Designing a minibinder against a haloacid dehalogenase

The target was a haloacid dehalogenase from the Patescibacteria group, or possibly one domain of it.

Target sequence: MKRPRVFAQIQKKYQAQSQARRELIARSNEALSKSKRAIFSLHRNDLKEAAEHLAHAAKQFDSVEKTIRVIPELKEEGSYHAALEEYAEARLFEGYLTTKKIVTLESRANEPSVYLAGLCDATGEMVRYATRQVTLGHPEVVSEVQDVVAMIIEFLLDLDLTGYLRNKFDQAKKNLSHLEQMTYDLAIRRRDGI

Starting sequence of the 83-residue minibinder: MTRLERMKKVLRRVKPKFDEDGQLYIEMIDDILKRIDKAIEEGDDSSEEYFVAIISVLFIALIDQEGGFKPEDYEDLKKEVNQ

Structure prediction before any mutation:
């Protein structure tokens, strides 16, 4: 008995979708890796290397977005969302380091769940930045970072976050508490020229 | 042991996670250790409270992280601050 012709059609479509999914996951993981490398470079004040890593991540997202236009259900892939969140985090941290403000991102990173997760995670990188600045002799950076993170926490309080985003917000609140504790510890041991 | 040597001992107990975040903290610890060594070599006692403040900030940054300061290391630092 010969197979129905529809079996070959279904097989071809299924195999094409499976290949597109594997490629999307691989490109998303590369974008995630480059976004993490960018954050590492930013902490070492290597803005050029960080920008190169983020440009590489953006190229991966360009390819992934073409695949999603053809197969829209792939937009829900967890590896893609994780990569977007890390990319948003890296871009927000880069923007803070260069402008001392929270910046607007490109549209792929401005989807609310992506942006908010990235914003929460960026507060952690801002604490690491402030910590390193203290070790380099710039303790005033702690209070500067605290002011920005406090503004972020006030905004997030207005959103009544739940689930995954609530967990990230709870960690961001801990980051503010750490900055407040650091500010206090520095103030009680104050010395001219710190 | 001197107070500065005890601070070095506390810093050497910290074992940051072997990843990119941990590498940053390793670099910070190494820098602080070098500064403490220089203070010891020069006989500079005036910098002790400055190092206490820096180490306190570092500990706060590490308190919730895997491979950061342990409670006993923080207690050692607190004893040094209160003497």
């Amino acid at each position: 008995m010969k197979r129905p012709r529809v079996f070959a059609q279904i097989q071809k479509k299924y195999q094409a979708q499976s290949q597109a999914r594997r490629e999307l996951i691989a490109r998303s993981n590369e974008a995630l890796s480059k976004s993490k490398r960018a954050i590492f470079s930013l902490h070492r004040n290597d803005l050029k290397e960080a920008a190169e890593h983020l440009a590489h991540a953006a190229k991966q997202f360009d390819s992934v977005e073409k695949t999603i236009r053809v197969i829209p259900e792939l937009k829900e892939e967890g590896s893609y969302h994780a990569a977007l969140e890390e990319y948003a985090e890296a871009r927000l941290f880069e923007g803070y380091l260069t402008t001392k403000k929270i910046v607007t991102l490109e549209s792929r990173a401005n989807e609310p769940s992506v942006y908010l997760a990235g914003l929460c995670d960026a507060t952690g990188e801002m604490v690491r930045y402030a910590t390193r600045q203290v070790t380099l002799g710039h303790p005033e950076v702690v209070s500067e970072v605290q002011d920005v993170v406090a503004m972020i926490i006030e905004f997030l309080l207005d959103l009544d976050l739940t689930g995954y985003l609530r967990n990230k917000f709870d960690q961001a609140k801990k980051n503010l508490s750490h900055l407040e504790q650091m500010t206090y510890d520095l103030a009680i041991r104050r010395r001219d020229g710190i | 042991m001197t107070r500065l040597e005890r601070m070095k001992k506390v810093l050497r107990r910290v074992k940051p996670k072997f990843d990119e975040d941990g590498q940053l903290y390793i670099e910070m610890i190494d820098d602080i250790l070098k500064r403490i060594d220089k203070a010891i070599e020069e006989g500079d006692d005036s910098s002790e409270e400055y190092f206490v403040a820096i180490i306190s900030v570092l500990f706060i940054a590490l308190i919730d992280q895997e491979g950061g300061f342990k409670p006993e290391d923080y207690e050692d630092l607190k004893k040094e601050v209160n003497q």

The site was mostly helical. Target residues T131, V134, T135, M182 and L186 formed an uncharged patch, flanked by F40, H43, R44, R128 and R132 and by H178, D185 and R189. The binder faced it with helices 2 and 3.

All structures here were predicted, and effects on binding were estimated from those models rather than measured. Each design made changes to the baseline, the best binder so far.

1. The first design made Y50→E and I54→T in helix 3. Y50 had rested on target R191 and I194, and I54 on target V134 and T135. It ranked higher and became the baseline, carrying both changes forward. T54 kept the same partners, E50 had no lasting contact, and binder D31 and R35 gained contacts with target T135 and the V134 backbone, respectively. The smaller threonine may have let helix 2 settle closer, though neither change was tested alone.

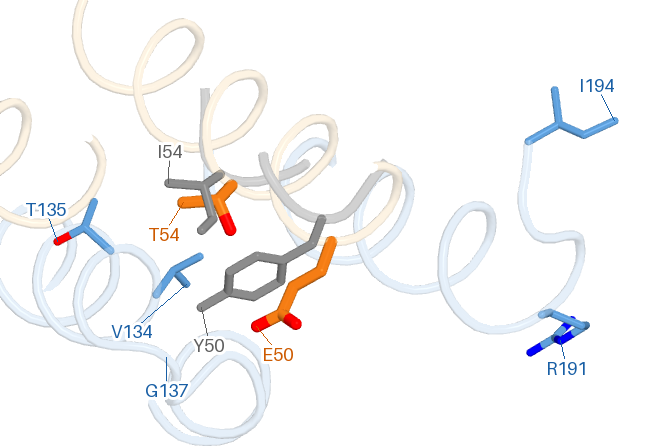
I54→T and Y50→E near target V134, T135, R191 and I194, with old side chains gray, new ones orange and target residues blue. In every panel, a dashed line is a polar contact in that particular model; some don't hold up in repeat predictions, and the text doesn't count them.

2. L24→Y, M28→K and L58→V came next. L24 had touched target H43, R128 and R132, M28 had lain across target T131, R132 and T135, and L58 had grazed T131. The design ranked far lower, and no reliable complex was predicted. Lysine near target arginines may have been repelled, or tyrosine may have been too bulky.

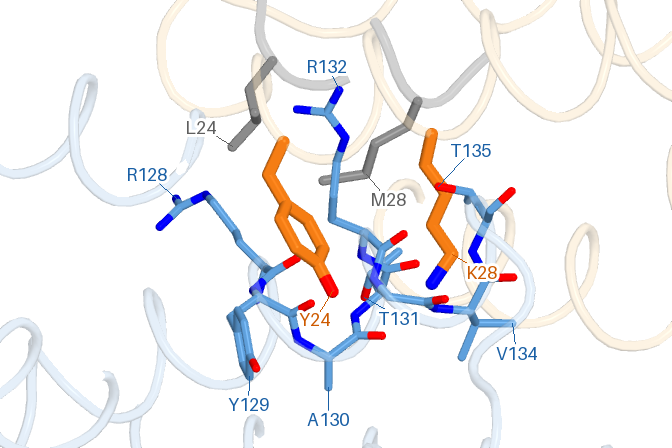
L24→Y and M28→K, overlaid on the baseline's pose near target R128, T131, R132 and T135.

3. This design combined E27→Q, M28→Q and V57→A. E27 had formed salt bridges with target R44 and R132, while M28 and V57 both met target T131, V57 also reaching V134, M182 and L186. It ranked far worse. Q27 lay on target F40, Q28 hydrogen-bonded to T131, and A57 kept only V134 and M182. Lost charge pairing and thinner nonpolar packing were both plausible causes.

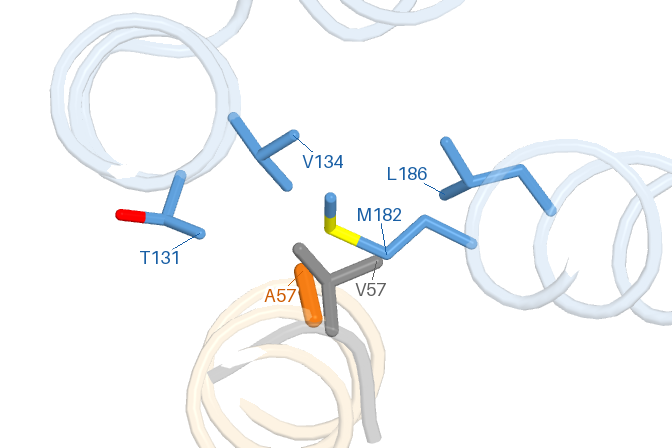
V57→A beside target T131, V134, M182 and L186.

4. L24→D altered the leucine against target H43, R128 and R132, and V57→W the valine on the uncharged patch. The pair ranked far below the baseline, with no dependable placement on the target. Tryptophan may have overfilled the valine's space, while aspartate offered little of leucine's nonpolar surface.

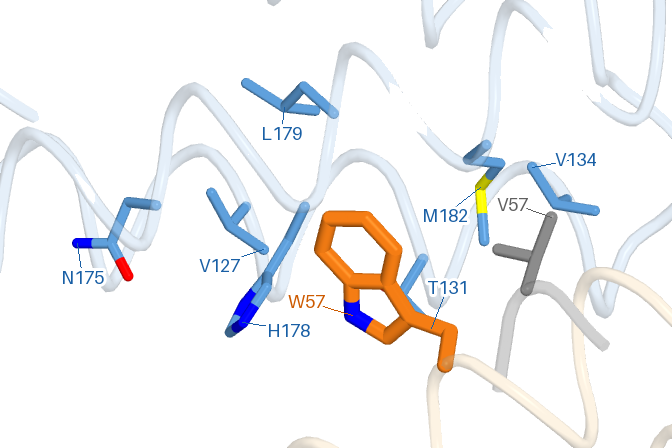
V57→W among target V127, T131, V134, H178 and M182.

5. L24→Y and Y25→D replaced two residues touching target R128, and V57→S replaced the valine on the patch. The result ranked far lower, and its binding mode was uncertain. All three changes added polarity, which probably undermined packing at the interface or within the binder.

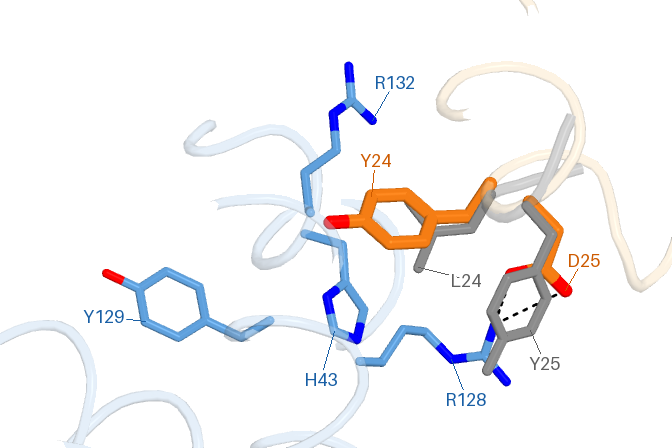
L24→Y and Y25→D near target H43, R128, Y129 and R132.

6. The changes were I32→E, R35→M and E49→K. I32 had leaned on target T135, R35 had hydrogen-bonded to the target backbone at V134 and T135, and E49 had brushed target R189. This design ranked far worse and yielded no trustworthy complex. Methionine's side chain cannot donate those hydrogen bonds, and lysine may have repelled R189.

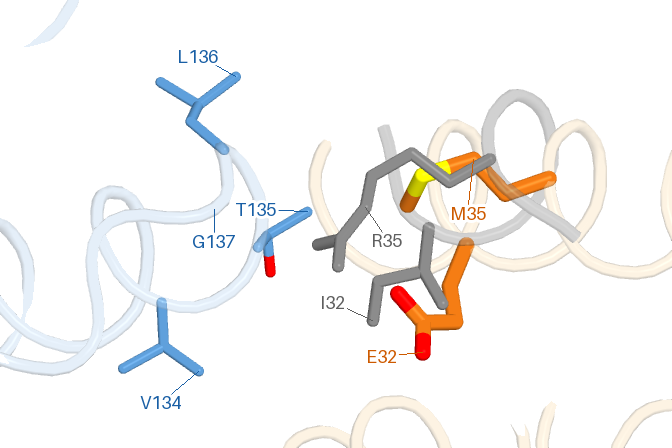
R35→M and I32→E beside target V134, T135, L136 and G137.

7. E20→K, M28→P and D31→S all fell in helix 2. E20 had grazed target K36, while M28 and D31 both engaged target R132 and T135, D31 with a salt bridge and a hydrogen bond. The design ranked far lower. P28 retained only T135, S31 scarcely reached the target, and K20 had no steady partner. Proline probably strained the helix as well as removing methionine's reach.

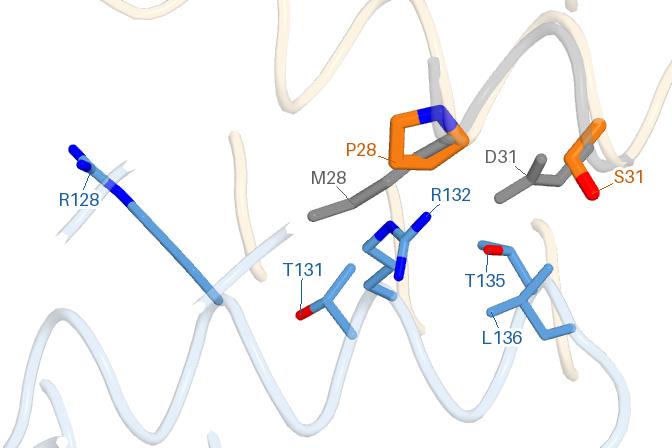
M28→P and D31→S facing target T131, R132, T135 and L136.

8. E20→L, at the marginal contact with target K36, was paired with V57→E on the uncharged patch. Together they ranked far worse. L20 found no partner, E57 lay close to the like charge of target D185, and the binder shifted, losing its S56 hydrogen bond to D185. A carboxylate in this nonpolar spot was the likely problem.

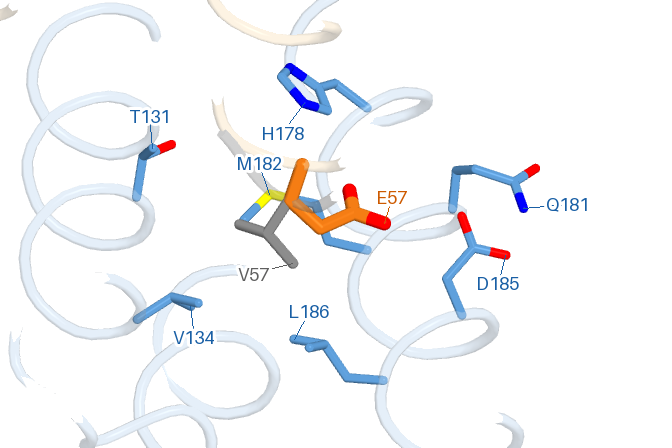
V57→E near target T131, V134, M182, D185 and L186.

9. Next were E20→D, I32→M and S56→P, at residues that had skimmed target K36, touched target T135 and hydrogen-bonded to target D185, respectively. This set ranked far below the baseline. D20 grazed target F40 and M32 kept T135, while P56 lay against target R189 without the hydrogen bond. Proline may have distorted helix 3.

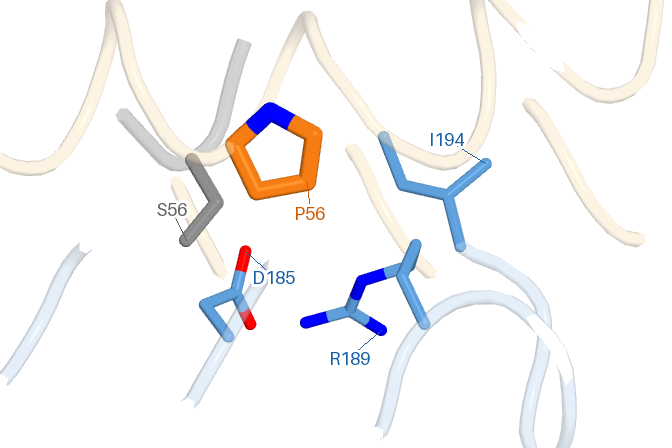
S56→P beside target D185, R189 and I194.

10. Q23→R changed a residue just reaching target R44, and D64→L one hydrogen-bonded to target H178. The ranking was essentially unchanged. R23 sat near the like charge of R44, L64 still touched H178, and binder S56 lost its bond to target D185. These polar contacts appeared to allow some latitude.

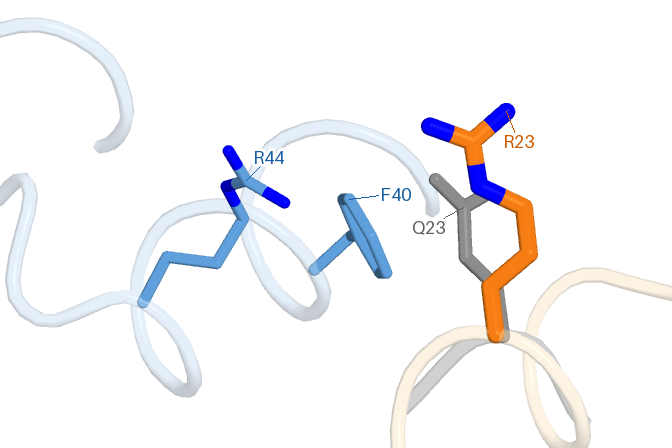
Q23→R near target F40 and R44.

11. Helix 3 received T54→L, V57→M and I60→N. T54 and V57 had covered the uncharged patch, and I60 had met target H178, Q181 and M182. The design ranked far lower. L54 lost target T135, M57 lost target T131, and N60 made no lasting contact. Longer side chains may have propped the helix away, while asparagine gave up isoleucine's packing.

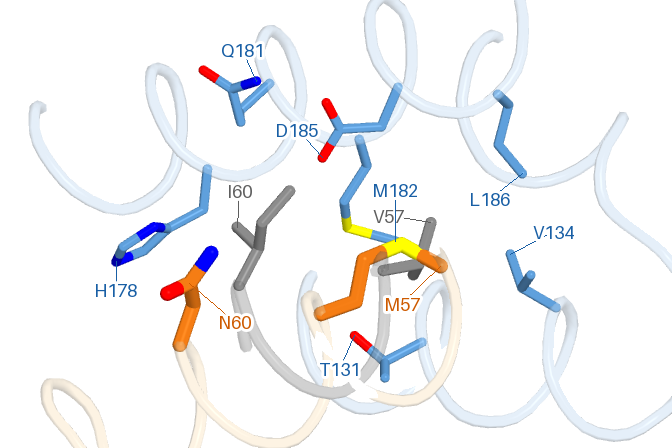
V57→M and I60→N against target T131, V134, H178, Q181, M182 and L186.

12. This design carried Q23→Y, L24→E and E49→Y. Q23 and E49 had only brushed target R44 and R189, whereas L24 had nestled against target H43, R128 and R132. It ranked lower. Y23 reached target F40 and Y49 target G193 and I194, but E24 kept only R128. The added edge contacts apparently did not make up for the leucine.

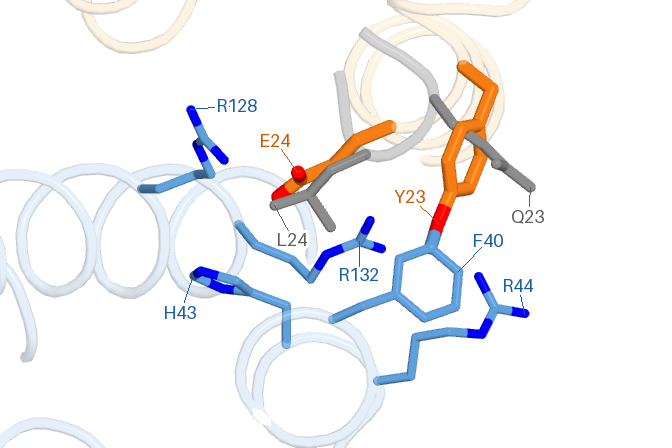
L24→E and Q23→Y near target F40, H43, R44, R128 and R132.

13. S56→I replaced the serine bonded to target D185, and K78→A a helix 4 lysine near the like charge of target R189. The design ranked about level with the baseline. I56 rested on D185, A78 had no steady contact, and binder Y25 gained a hydrogen bond to target R128. The serine's bond thus seemed dispensable, consistent with a backbone effect in design 9.

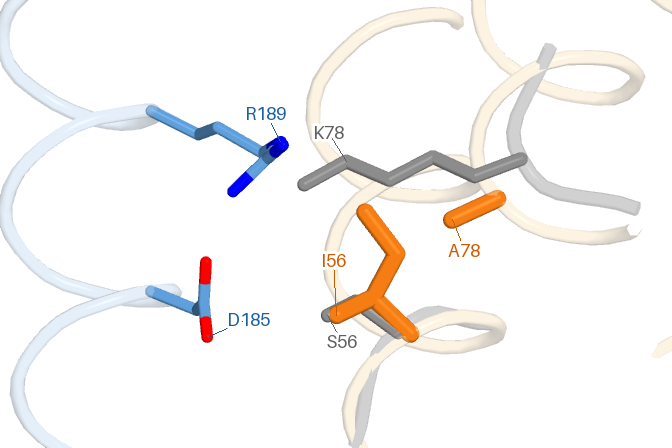
S56→I and K78→A beside target D185 and R189.

14. S56→K and D64→G exchanged the hydrogen-bond partners of target D185 and H178. The ranking hardly moved. K56 lay near the like charge of target R189, and G64 only skimmed H178. Both positions were probably exposed enough to accept quite different residues.

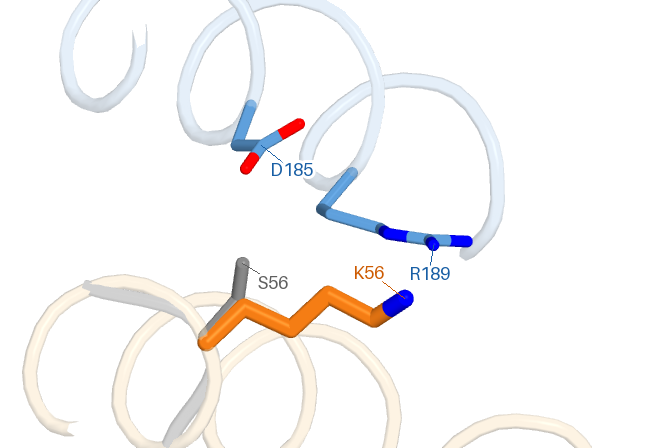
S56→K near target D185 and R189.

15. M28→R, V57→T and L58→H changed residues around target T131, which M28 and V57 had pressed against and L58 had grazed. The design ranked far worse, and the binder could not be placed reliably. Added charge and polarity likely disrupted the nonpolar center, although threonine is close to valine in shape.

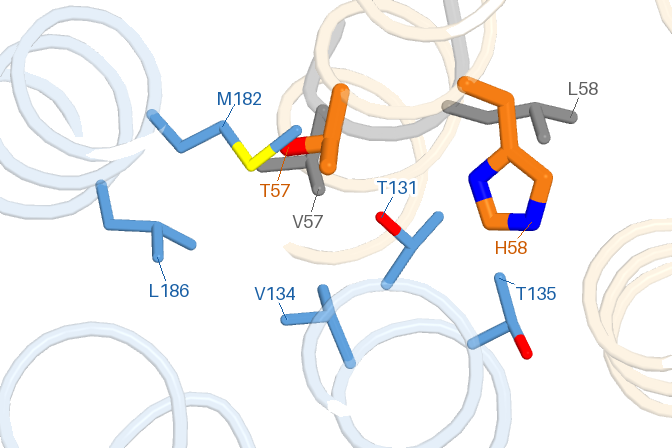
V57→T and L58→H, overlaid on the baseline's pose near target T131, V134, T135, M182 and L186.

16. D31→N, S47→A and D64→G were made together. D31 had paired with target R132 and contacted T135 and L136, loop residue S47 had no regular partner, and D64 had bonded to target H178. The design ranked higher, and all three changes entered the baseline. N31 kept the T135 hydrogen bond and the packing on T135 and L136, and binder L24 gained target F40. Binder positions 27 and 31 both lost salt bridges to R132, so the contacts did not readily explain the gain.

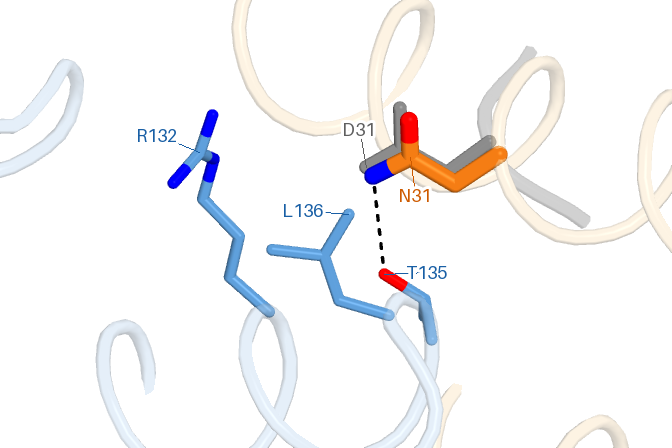
D31→N beside target R132, T135 and L136.

17. E27→Q altered the salt-bridge partner of target R44, and V57→I enlarged the valine on target T131, V134, M182 and L186. This pair ranked worse than the new baseline. Q27 hydrogen-bonded to target R132 instead, and I57 lost T131. Either the missing charge or the extra bulk could have been responsible.

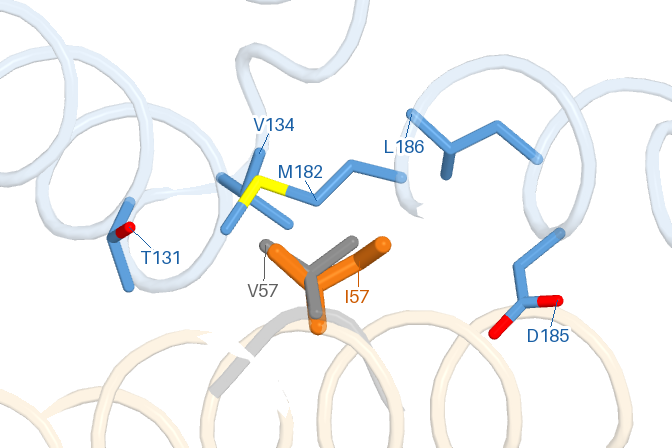
V57→I among target T131, V134, M182, D185 and L186.

18. The changes were F51→L, A61→D and Y74→F. F51 had no regular target contact, A61 had touched target T131, and Y74 had hydrogen-bonded to target D185. The design ranked about the same and was not kept. Neither L51 nor F74 held a contact, but D61 hydrogen-bonded to T131 and binder Y25 to target R128, perhaps offsetting the loss of the Y74 bond and of binder D21's salt bridge to R128.

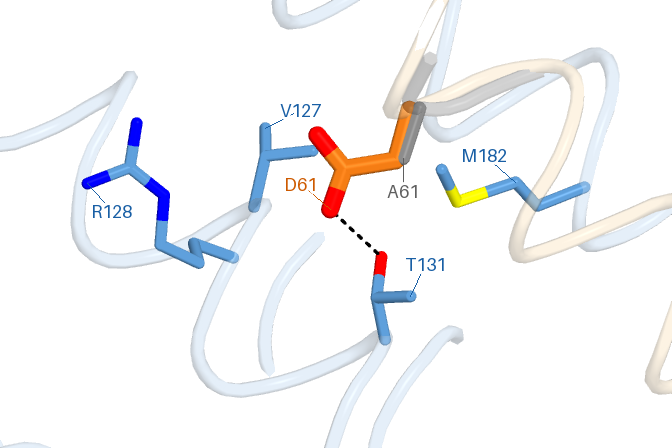
A61→D near target V127, R128, T131 and M182.

Design 16 was the best overall. It carried D31→N, S47→A, Y50→E, I54→T and D64→G, ranked higher than the start, and had a confidently predicted interface.

Final sequence: MTRLERMKKVLRRVKPKFDEDGQLYIEMIDNILKRIDKAIEEGDDSAEEEFVATISVLFIALIGQEGGFKPEDYEDLKKEVNQ

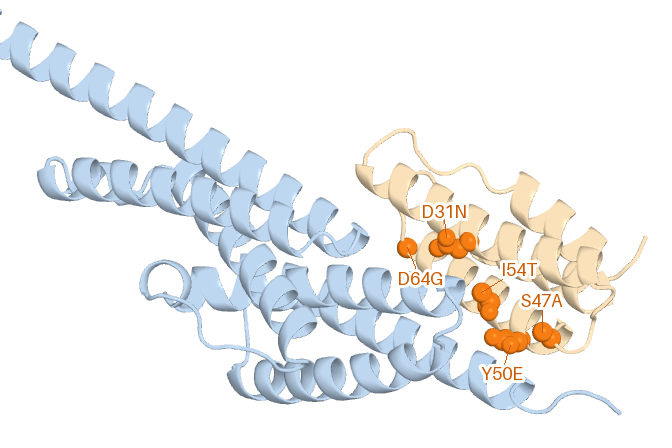
The final complex, with the target pale blue, the binder pale orange and side chains that differ from the start as orange spheres.

The predictions favored a nonpolar binder center: L24 against target F40 and H43, M28 across target T131, R132 and T135, V57 on target T131, V134, M182 and L186, and I60 against target H178, Q181 and M182. Every design that altered one of these ranked lower, though always with other changes present. Position 57 appeared to need a compact, branched hydrophobic side chain, since designs with smaller, larger or more polar replacements all fell behind.

Around that center, the favored binder set a small threonine at 54, offered hydrogen bonds from N31 and R35 to target T135 and the adjoining backbone, and placed acidic D21, E27 and E49 opposite target R128, R44 and R189. Binder positions 23, 56, 61 and 64 were more forgiving. The models argued against proline in the contacting helices, charge or extra bulk at the center, and trading central packing for contacts at the edge.